A phenylalanine on a loop of the target, a cupin from Actinotalea, joins a proline and a histidine in offering a patch of ring-shaped side chains, with several arginines around it. An 82-residue minibinder lays two helices and their connecting loop across this site. However plausible they look, all the structures and binding effects here are computed, not measured.

Target sequence: MRLVHLSDVPAVTAERFVAQSLVETPTSSLRVIRLAPGQDLPPHRHGSSDLDLLVVEGVVTLDGEDGPVEVGAGGVAVLTGDEELRASNHGDDDVTLVAFLSPPFPPRD

Starting binder: SSESDEEIENLIEFLQYIFDQTDSIESLKKMLEIVEDLLKELAKKGNESEKLKKELKELKRRIIEKLERRLAEEEEEEEEEQ

Co-folded model of the target and the binder:
Amino acid sequence: MRLVHLSDVPAVTAERFVAQSLVETPTSSLRVIRLAPGQDLPPHRHGSSDLDLLVVEGVVTLDGEDGPVEVGAGGVAVLTGDEELRASNHGDDDVTLVAFLSPPFPPRD
Amino acid sequence: SSESDEEIENLIEFLQYIFDQTDSIESLKKMLEIVEDLLKELAKKGNESEKLKKELKELKRRIIEKLERRLAEEEEEEEEEQ
């Protein structure tokens, strides 16, 4: 059994978002994303990897084909690798997201 | 354990990992802004960060190359649509 904590990933500052790997296994990747108010990610896809995106803290705006949706803590957005992830923080509090990707992203060998 | 250098390394890794799955002009421009901001930050520090500068300059080159292709493709599409 291996234990990790979200606090192993630095708190976000107003200068830039945080996006880094927390767990890598042969079958999956787990990434942590933190957005301060006004921050967003470059929109992107995940190829052949499915994404389960858990909101741990704050309210993230996800902009999909059907327009923007606000997702608060405890919400899970499910994306295929073909769906573009467009995440932004329009709120007043820091956002923390956990991205579970299977198979691993980016692809290995 | 410099927080700034490690966080810059993590951002470079993230941008490199999503680059192959990033094709929109909007997204490529956002990536370019981030890379340019990181290069400015490294220049202000005056640190021995040549590895990070080299990685960022190469990533910048790749982003600009893809962005130029996408802009050229968009111009061709507009001409065909009249």
């Amino acid at each position: 059994m291996r234990l990790v904590h979200l606090s192993d990933v630095p708190a976000v500052t107003a200068e830039r978002f945080v996006a880094q790997s927390l767990v890598e296994t042969p079958t999956s990747s787990l990434r942590v994303i933190r957005l301060a108010p006004g921050q967003d990610l470059p929109p992107h896809r995940h190829g052949s990897s499915d994404l389960d995106l858990l909101v741990v803290e704050g309210v993230v705006t996800l902009d999909g084909e059907d327009g923007p949706v606000e997702v608060g803590a405890g919400g899970v957005a499910v994306l295929t690798g073909d769906e573009e992830l467009r995440a932004s923080n329009h709120g007043d509090d820091d956002v923390t997201l956990v991205a579970f990707l299977s198979p691993p992203f980016p692809p290995r060998d | 354990s410099s927080e700034s250098d490690e966080e810059i390394e993590n951002l470079i890794e993230f941008l490199q990992y999503i680059f192959d799955q990033t094709d929109s002009i909007e997204s490529l421009k956002k990536m370019l802004e981030i890379v340019e901001d990181l290069l400015k930050e490294l220049a202000k520090k005056g640190n021995e960060s040549e590895k990070l500068k080299k990685e960022l300059k190469e990533l910048k080159r790749r982003i600009i190359e893809k962005l130029e292709r996408r802009l050229a493709e968009e111009e061709e599409e507009e001409e065909e649509e009249q």

Each trial makes one or more replacements in the parent, the best binder so far.

Does Q21K weaken binding? Yes, it is predicted to. Binder Gln21, in the connecting loop, pairs backbone to backbone with target Arg45 and hydrogen-bonds to the backbone of target Gly47. Lysine keeps the pairing but loses the Gly47 bond and the contact with target His46, suggesting that a neutral amide suits this spot better. The parent stays.

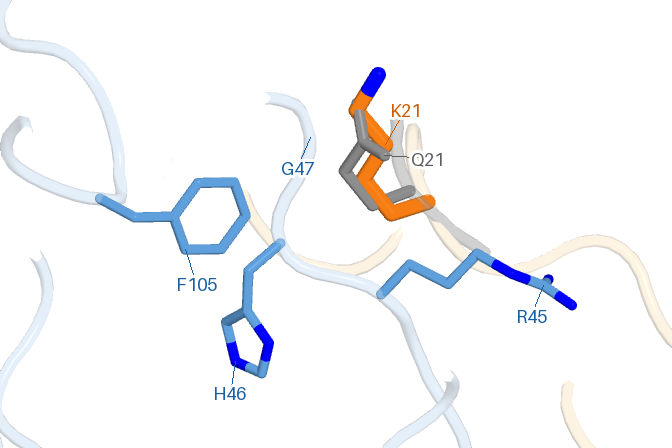
Q21K beside target Arg45, His46, Gly47 and Phe105, with the old side chain gray, the new one orange and target residues blue. Each close-up shows one of several predicted models, with close polar atoms joined by dashes; the text follows the consensus of the predictions, so the two can differ.

Are E7W, F14M and L38M together a help, a hindrance or neither? A large hindrance, by prediction. In the parent, Phe14 on the first helix nestles among target Phe17, Ala19, Leu41 and His44, Leu38 leans on target Arg16, and Glu7 grazes target Pro10. The variant cannot be placed reliably and is dropped. Losing the aromatic ring is a plausible cause, though no replacement is tested alone.

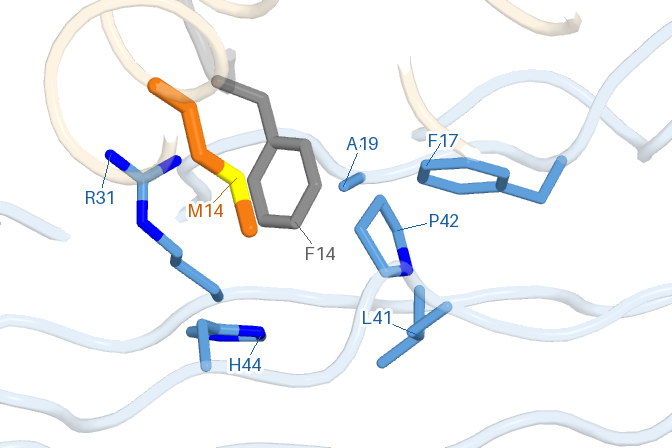
F14M among target Phe17, Ala19, Leu41 and His44.

What happens when the binder carries F14Q, K30W and I34M? Predicted binding deteriorates sharply, and no dependable complex emerges. Binder Phe14 turns polar, Lys30 gives up the charge that pairs with target Asp40, and Ile34, which rests against target Phe17 and Pro42, changes shape. Any of these could be responsible, and none is kept.

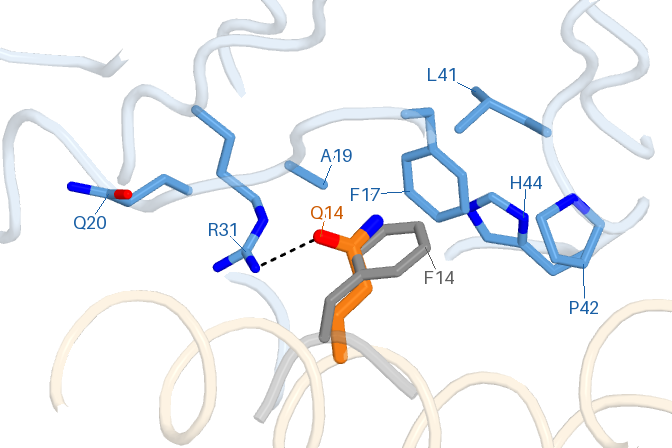
F14Q facing target Phe17, Ala19, Leu41 and His44.

Is the version with Q21N, I34A and E41D a better binder than the parent? No, it is modelled as a poorer one. Binder Asn21 keeps the backbone pairing with target Arg45 but here misses His46 and Gly47, while Ala34 no longer reaches target Phe17 or Pro42. A new salt bridge from binder Asp41 to target Arg16 apparently cannot compensate, so the parent stands.

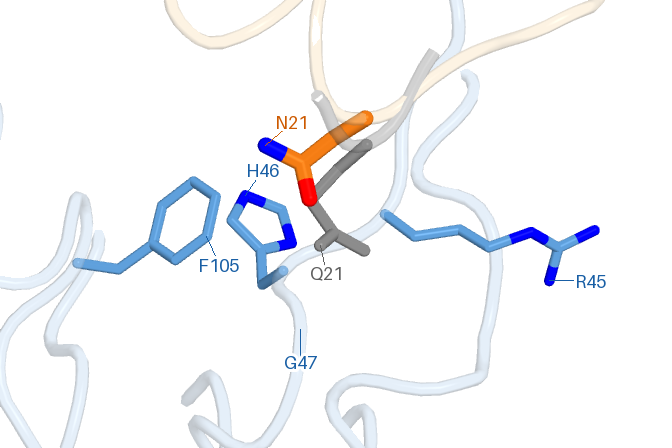
Q21N near target Arg45, His46, Gly47 and Phe105.

Should the combination of E26Q, M31K and L38Y be avoided? Yes, expected binding drops steeply. All three sit on the binder's second helix, where Glu26 forms a salt bridge with target Arg86, Met31 covers target Pro42 and Leu38 meets target Arg16. Putting a charge against a nonpolar proline ring may be costly, but without a trustworthy structure for the variant this remains a guess.

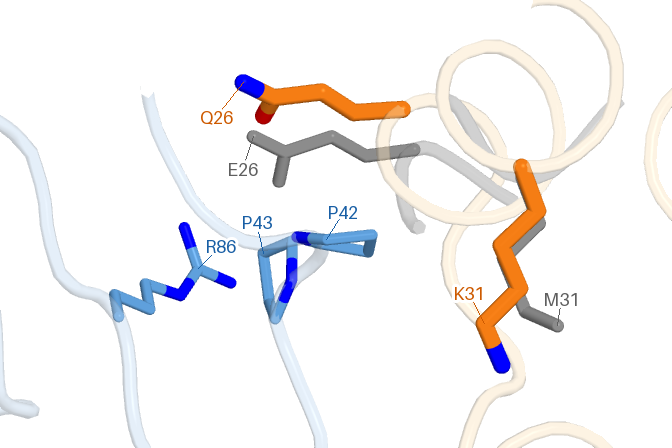
M31K and E26Q with target Pro42, Pro43 and Arg86.

How does the S27I variant bind compared with the parent? Far more weakly, the prediction says. Binder Ser27 lies against target Pro43 and hydrogen-bonds to its backbone. Isoleucine has no hydroxyl and needs more room, so it probably both removes the bond and crowds a close approach. The variant finds no convincing position on the target, and serine stays.

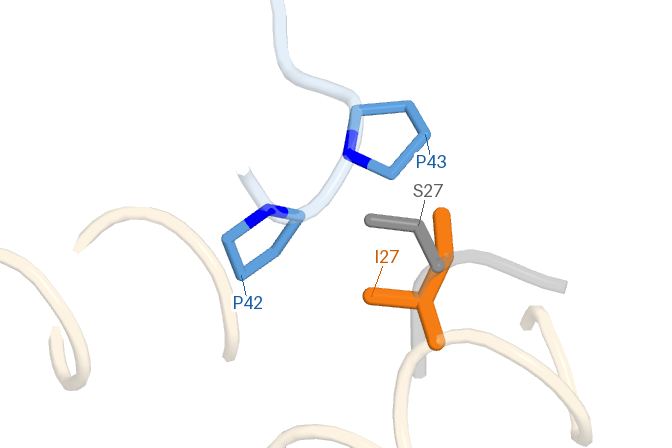
S27I against target Pro42 and Pro43.

Do I8V, L15M and E26A weaken binding? Yes, in the model they do. Binder position 8 makes no lasting target contact before or after, and position 15 loses only a glancing touch on target Pro42. Ala26 forfeits the salt bridge to target Arg86, which is the likeliest cause, although the other replacements could affect the binder's own packing. The set is discarded.

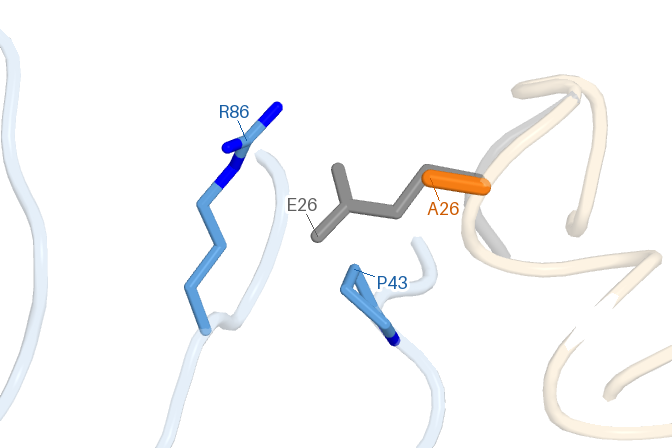
E26A near target Pro43 and Arg86.

What is the verdict on L38V: help, hindrance or neither? Neither, as far as the prediction goes. The shorter valine only skims target Arg16, while binder Glu3 gains contact with that arginine. Leucine's full reach seems dispensable, but with no gain the parent is retained.

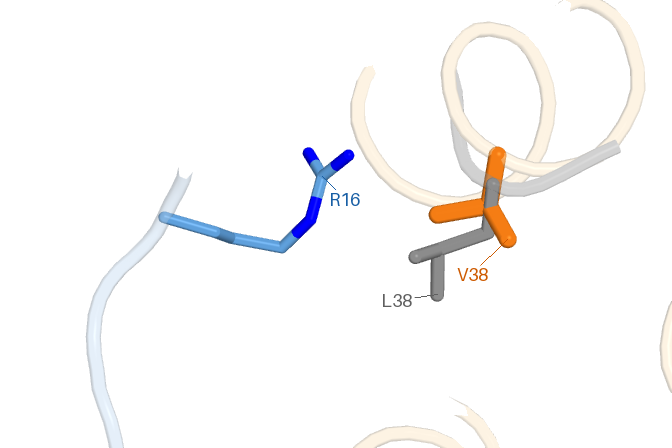
L38V beside target Arg16.

What becomes of binding with Q21H, E26V and E41I? It is expected to deteriorate. Binder His21 holds on to target Arg45 and Phe105 but loses His46 and Gly47, and Val26 cannot form the bridge to target Arg86. Ile41 removes a negative charge close to target Glu15, yet that relief seems too small to offset the losses. None carries forward.

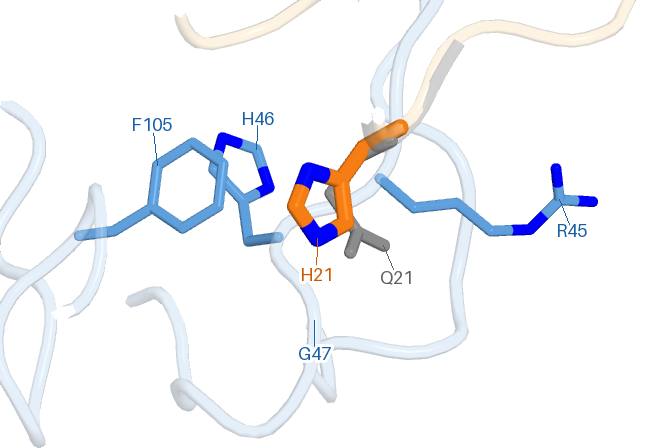
Q21H with target Arg45, His46, Gly47 and Phe105.

Is the E7D version better than the parent? No, their computed binding is on par. Either acid on the first helix only brushes target Pro10, so its length probably matters little. Binder Phe14 also loses contact with target His44, at no evident cost. The parent keeps Glu7.

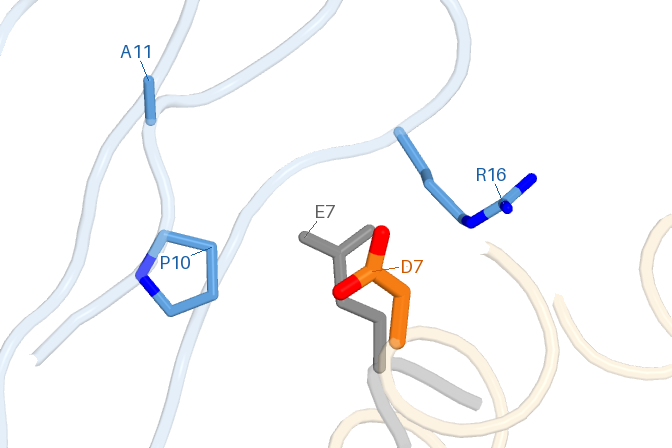
E7D near target Pro10, Ala11 and Arg16.

Is the set L15Y, S24A and L38F one to avoid? Yes, predicted binding falls a long way. In the parent, Leu15 and the loop residue Ser24 scarcely reach target Pro42 and Glu84, respectively, while Leu38 lies against target Arg16. Two added rings might disturb how the helices sit, but the variant's placement is too uncertain for contacts to explain the result.

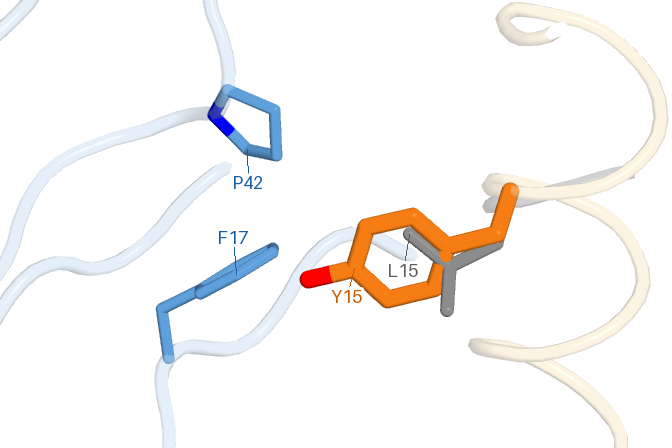
L15Y beside target Phe17 and Pro42.

How does the Y17D variant compare with the parent? It is predicted to bind more tightly. Binder Tyr17, on the first helix, rests against target Arg31 and Pro106. Aspartate instead forms a salt bridge with Arg31 and touches target Phe105. Matching the arginine's charge appears to be worth more than laying a ring against it. This variant becomes the parent.

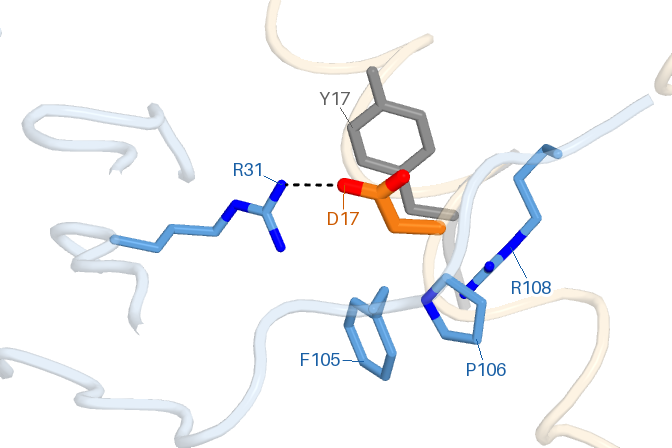
Y17D among target Arg31, Phe105, Pro106 and Arg108.

Does K30R weaken binding? No, modelled binding looks unaffected. Arginine preserves the salt bridge to target Asp40 and the contact with Pro42, giving up only that with Pro43. Either long, positive side chain seems to serve, and the binder keeps Lys30.

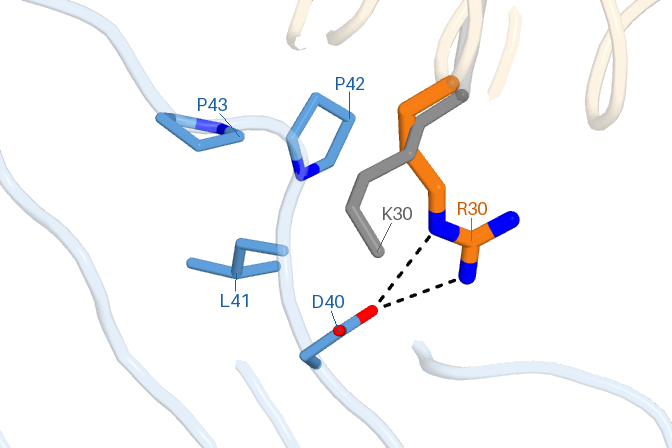
K30R with target Asp40, Pro42 and Pro43.

Do L11M, Q21N and D37S help, hinder or do neither? They help, according to the prediction. Binder Met11 lies against target Arg16 and Phe17 as leucine did. Asn21 this time retains all of glutamine's contacts, including target His46 and the Gly47 hydrogen bond. Ser37, on the second helix, trades a salt bridge with target Arg16 for a hydrogen bond, and binder Phe14 loses touch with target His44. These contacts do not readily explain the gain, and no single replacement can take credit. All three enter the new parent.

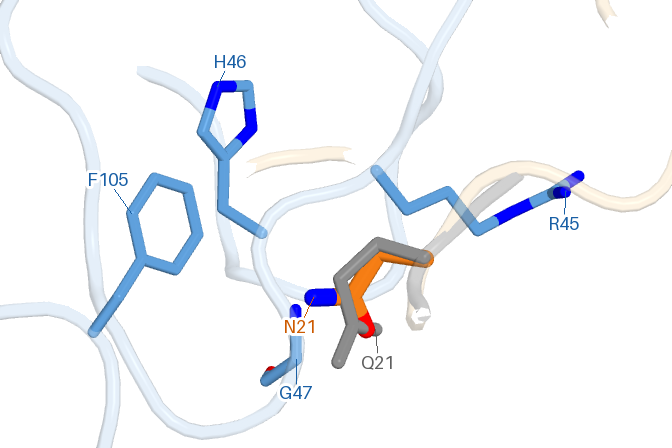
Q21N alongside target Arg45, His46, Gly47 and Phe105.

What happens when the binder carries N10E, R70Q and E79I? Predicted binding stays level. Binder Glu10 still touches target Gln20 but swaps a hydrogen bond with it for one to the backbone of target Ser21, perhaps an even trade. Binder Phe14 slips off target Leu41, and positions 70 and 79, on the third helix, have no stable target contact in either form. The parent is unchanged.

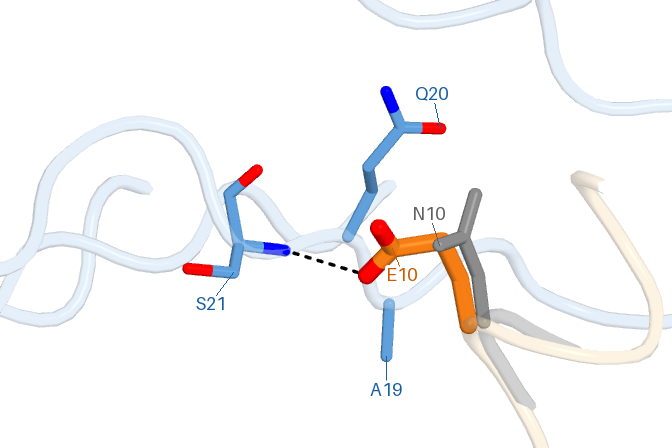
N10E near target Ala19, Gln20 and Ser21.

Is the version with I18F, K30R and L38F a better binder? No, it is computed to be a far poorer one. Binder Phe18 keeps isoleucine's contact with target His44 and adds Phe105, Arg30 still bridges to target Asp40, and Phe38 still meets target Arg16. That arginine gains a salt bridge with binder Glu41 but loses binder Glu3 and Met11. Since K30R alone is neutral in an earlier parent, suspicion falls on the bulky rings, without distinguishing between them. The set is rejected.

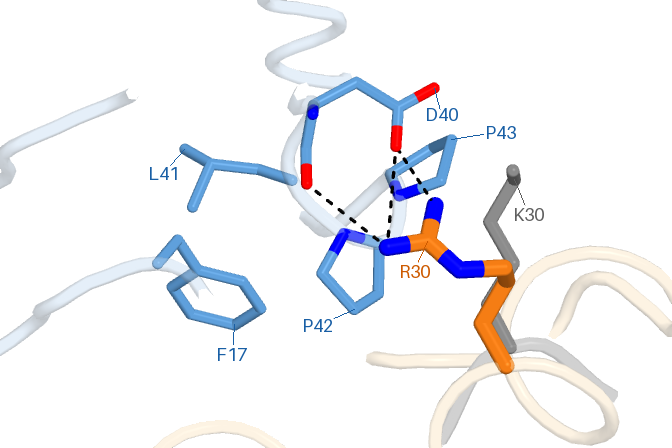
K30R near target Phe17, Asp40, Pro42 and Pro43.

The best design overall carries L11M, Y17D, Q21N and D37S. It is predicted to bind far better than the starting binder, through a confidently modelled interface.

Final binder: SSESDEEIENMIEFLQDIFDNTDSIESLKKMLEIVESLLKELAKKGNESEKLKKELKELKRRIIEKLERRLAEEEEEEEEEQ

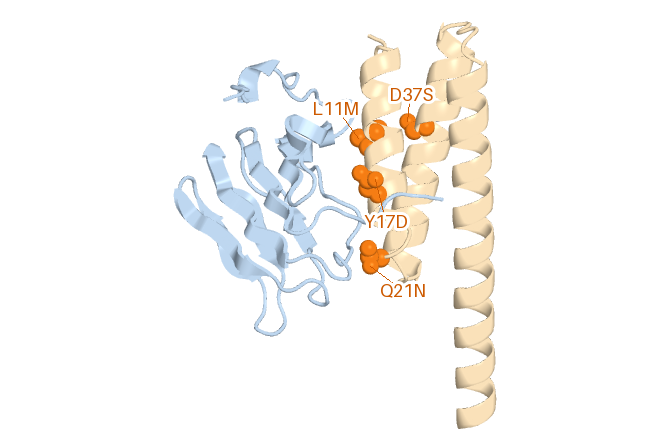
The final complex, with the target pale blue, the binder pale orange and side chains that differ from the start as orange spheres.

The predictions favor a nonpolar center, with binder Met11, Phe14, Ile18, Met31 and Ile34 covering the patch around target Phe17, Pro42 and His44, though none of these positions is varied alone. Around it they favor complementary charges: aspartate at binder position 17 for target Arg31 and, in the final complex, Arg108; glutamate at 26 for target Arg86; and lysine or arginine at 30 for target Asp40. They also favor hydrogen bonds to the target's backbone, from a small serine at binder position 27 to Pro43 and from an amide at 21 that reaches Gly47.

The changes they disfavor are bulky isoleucine at binder position 27, lysine at 21, and combinations that remove Phe14 or Glu26 or put methionine or an aromatic ring at 38.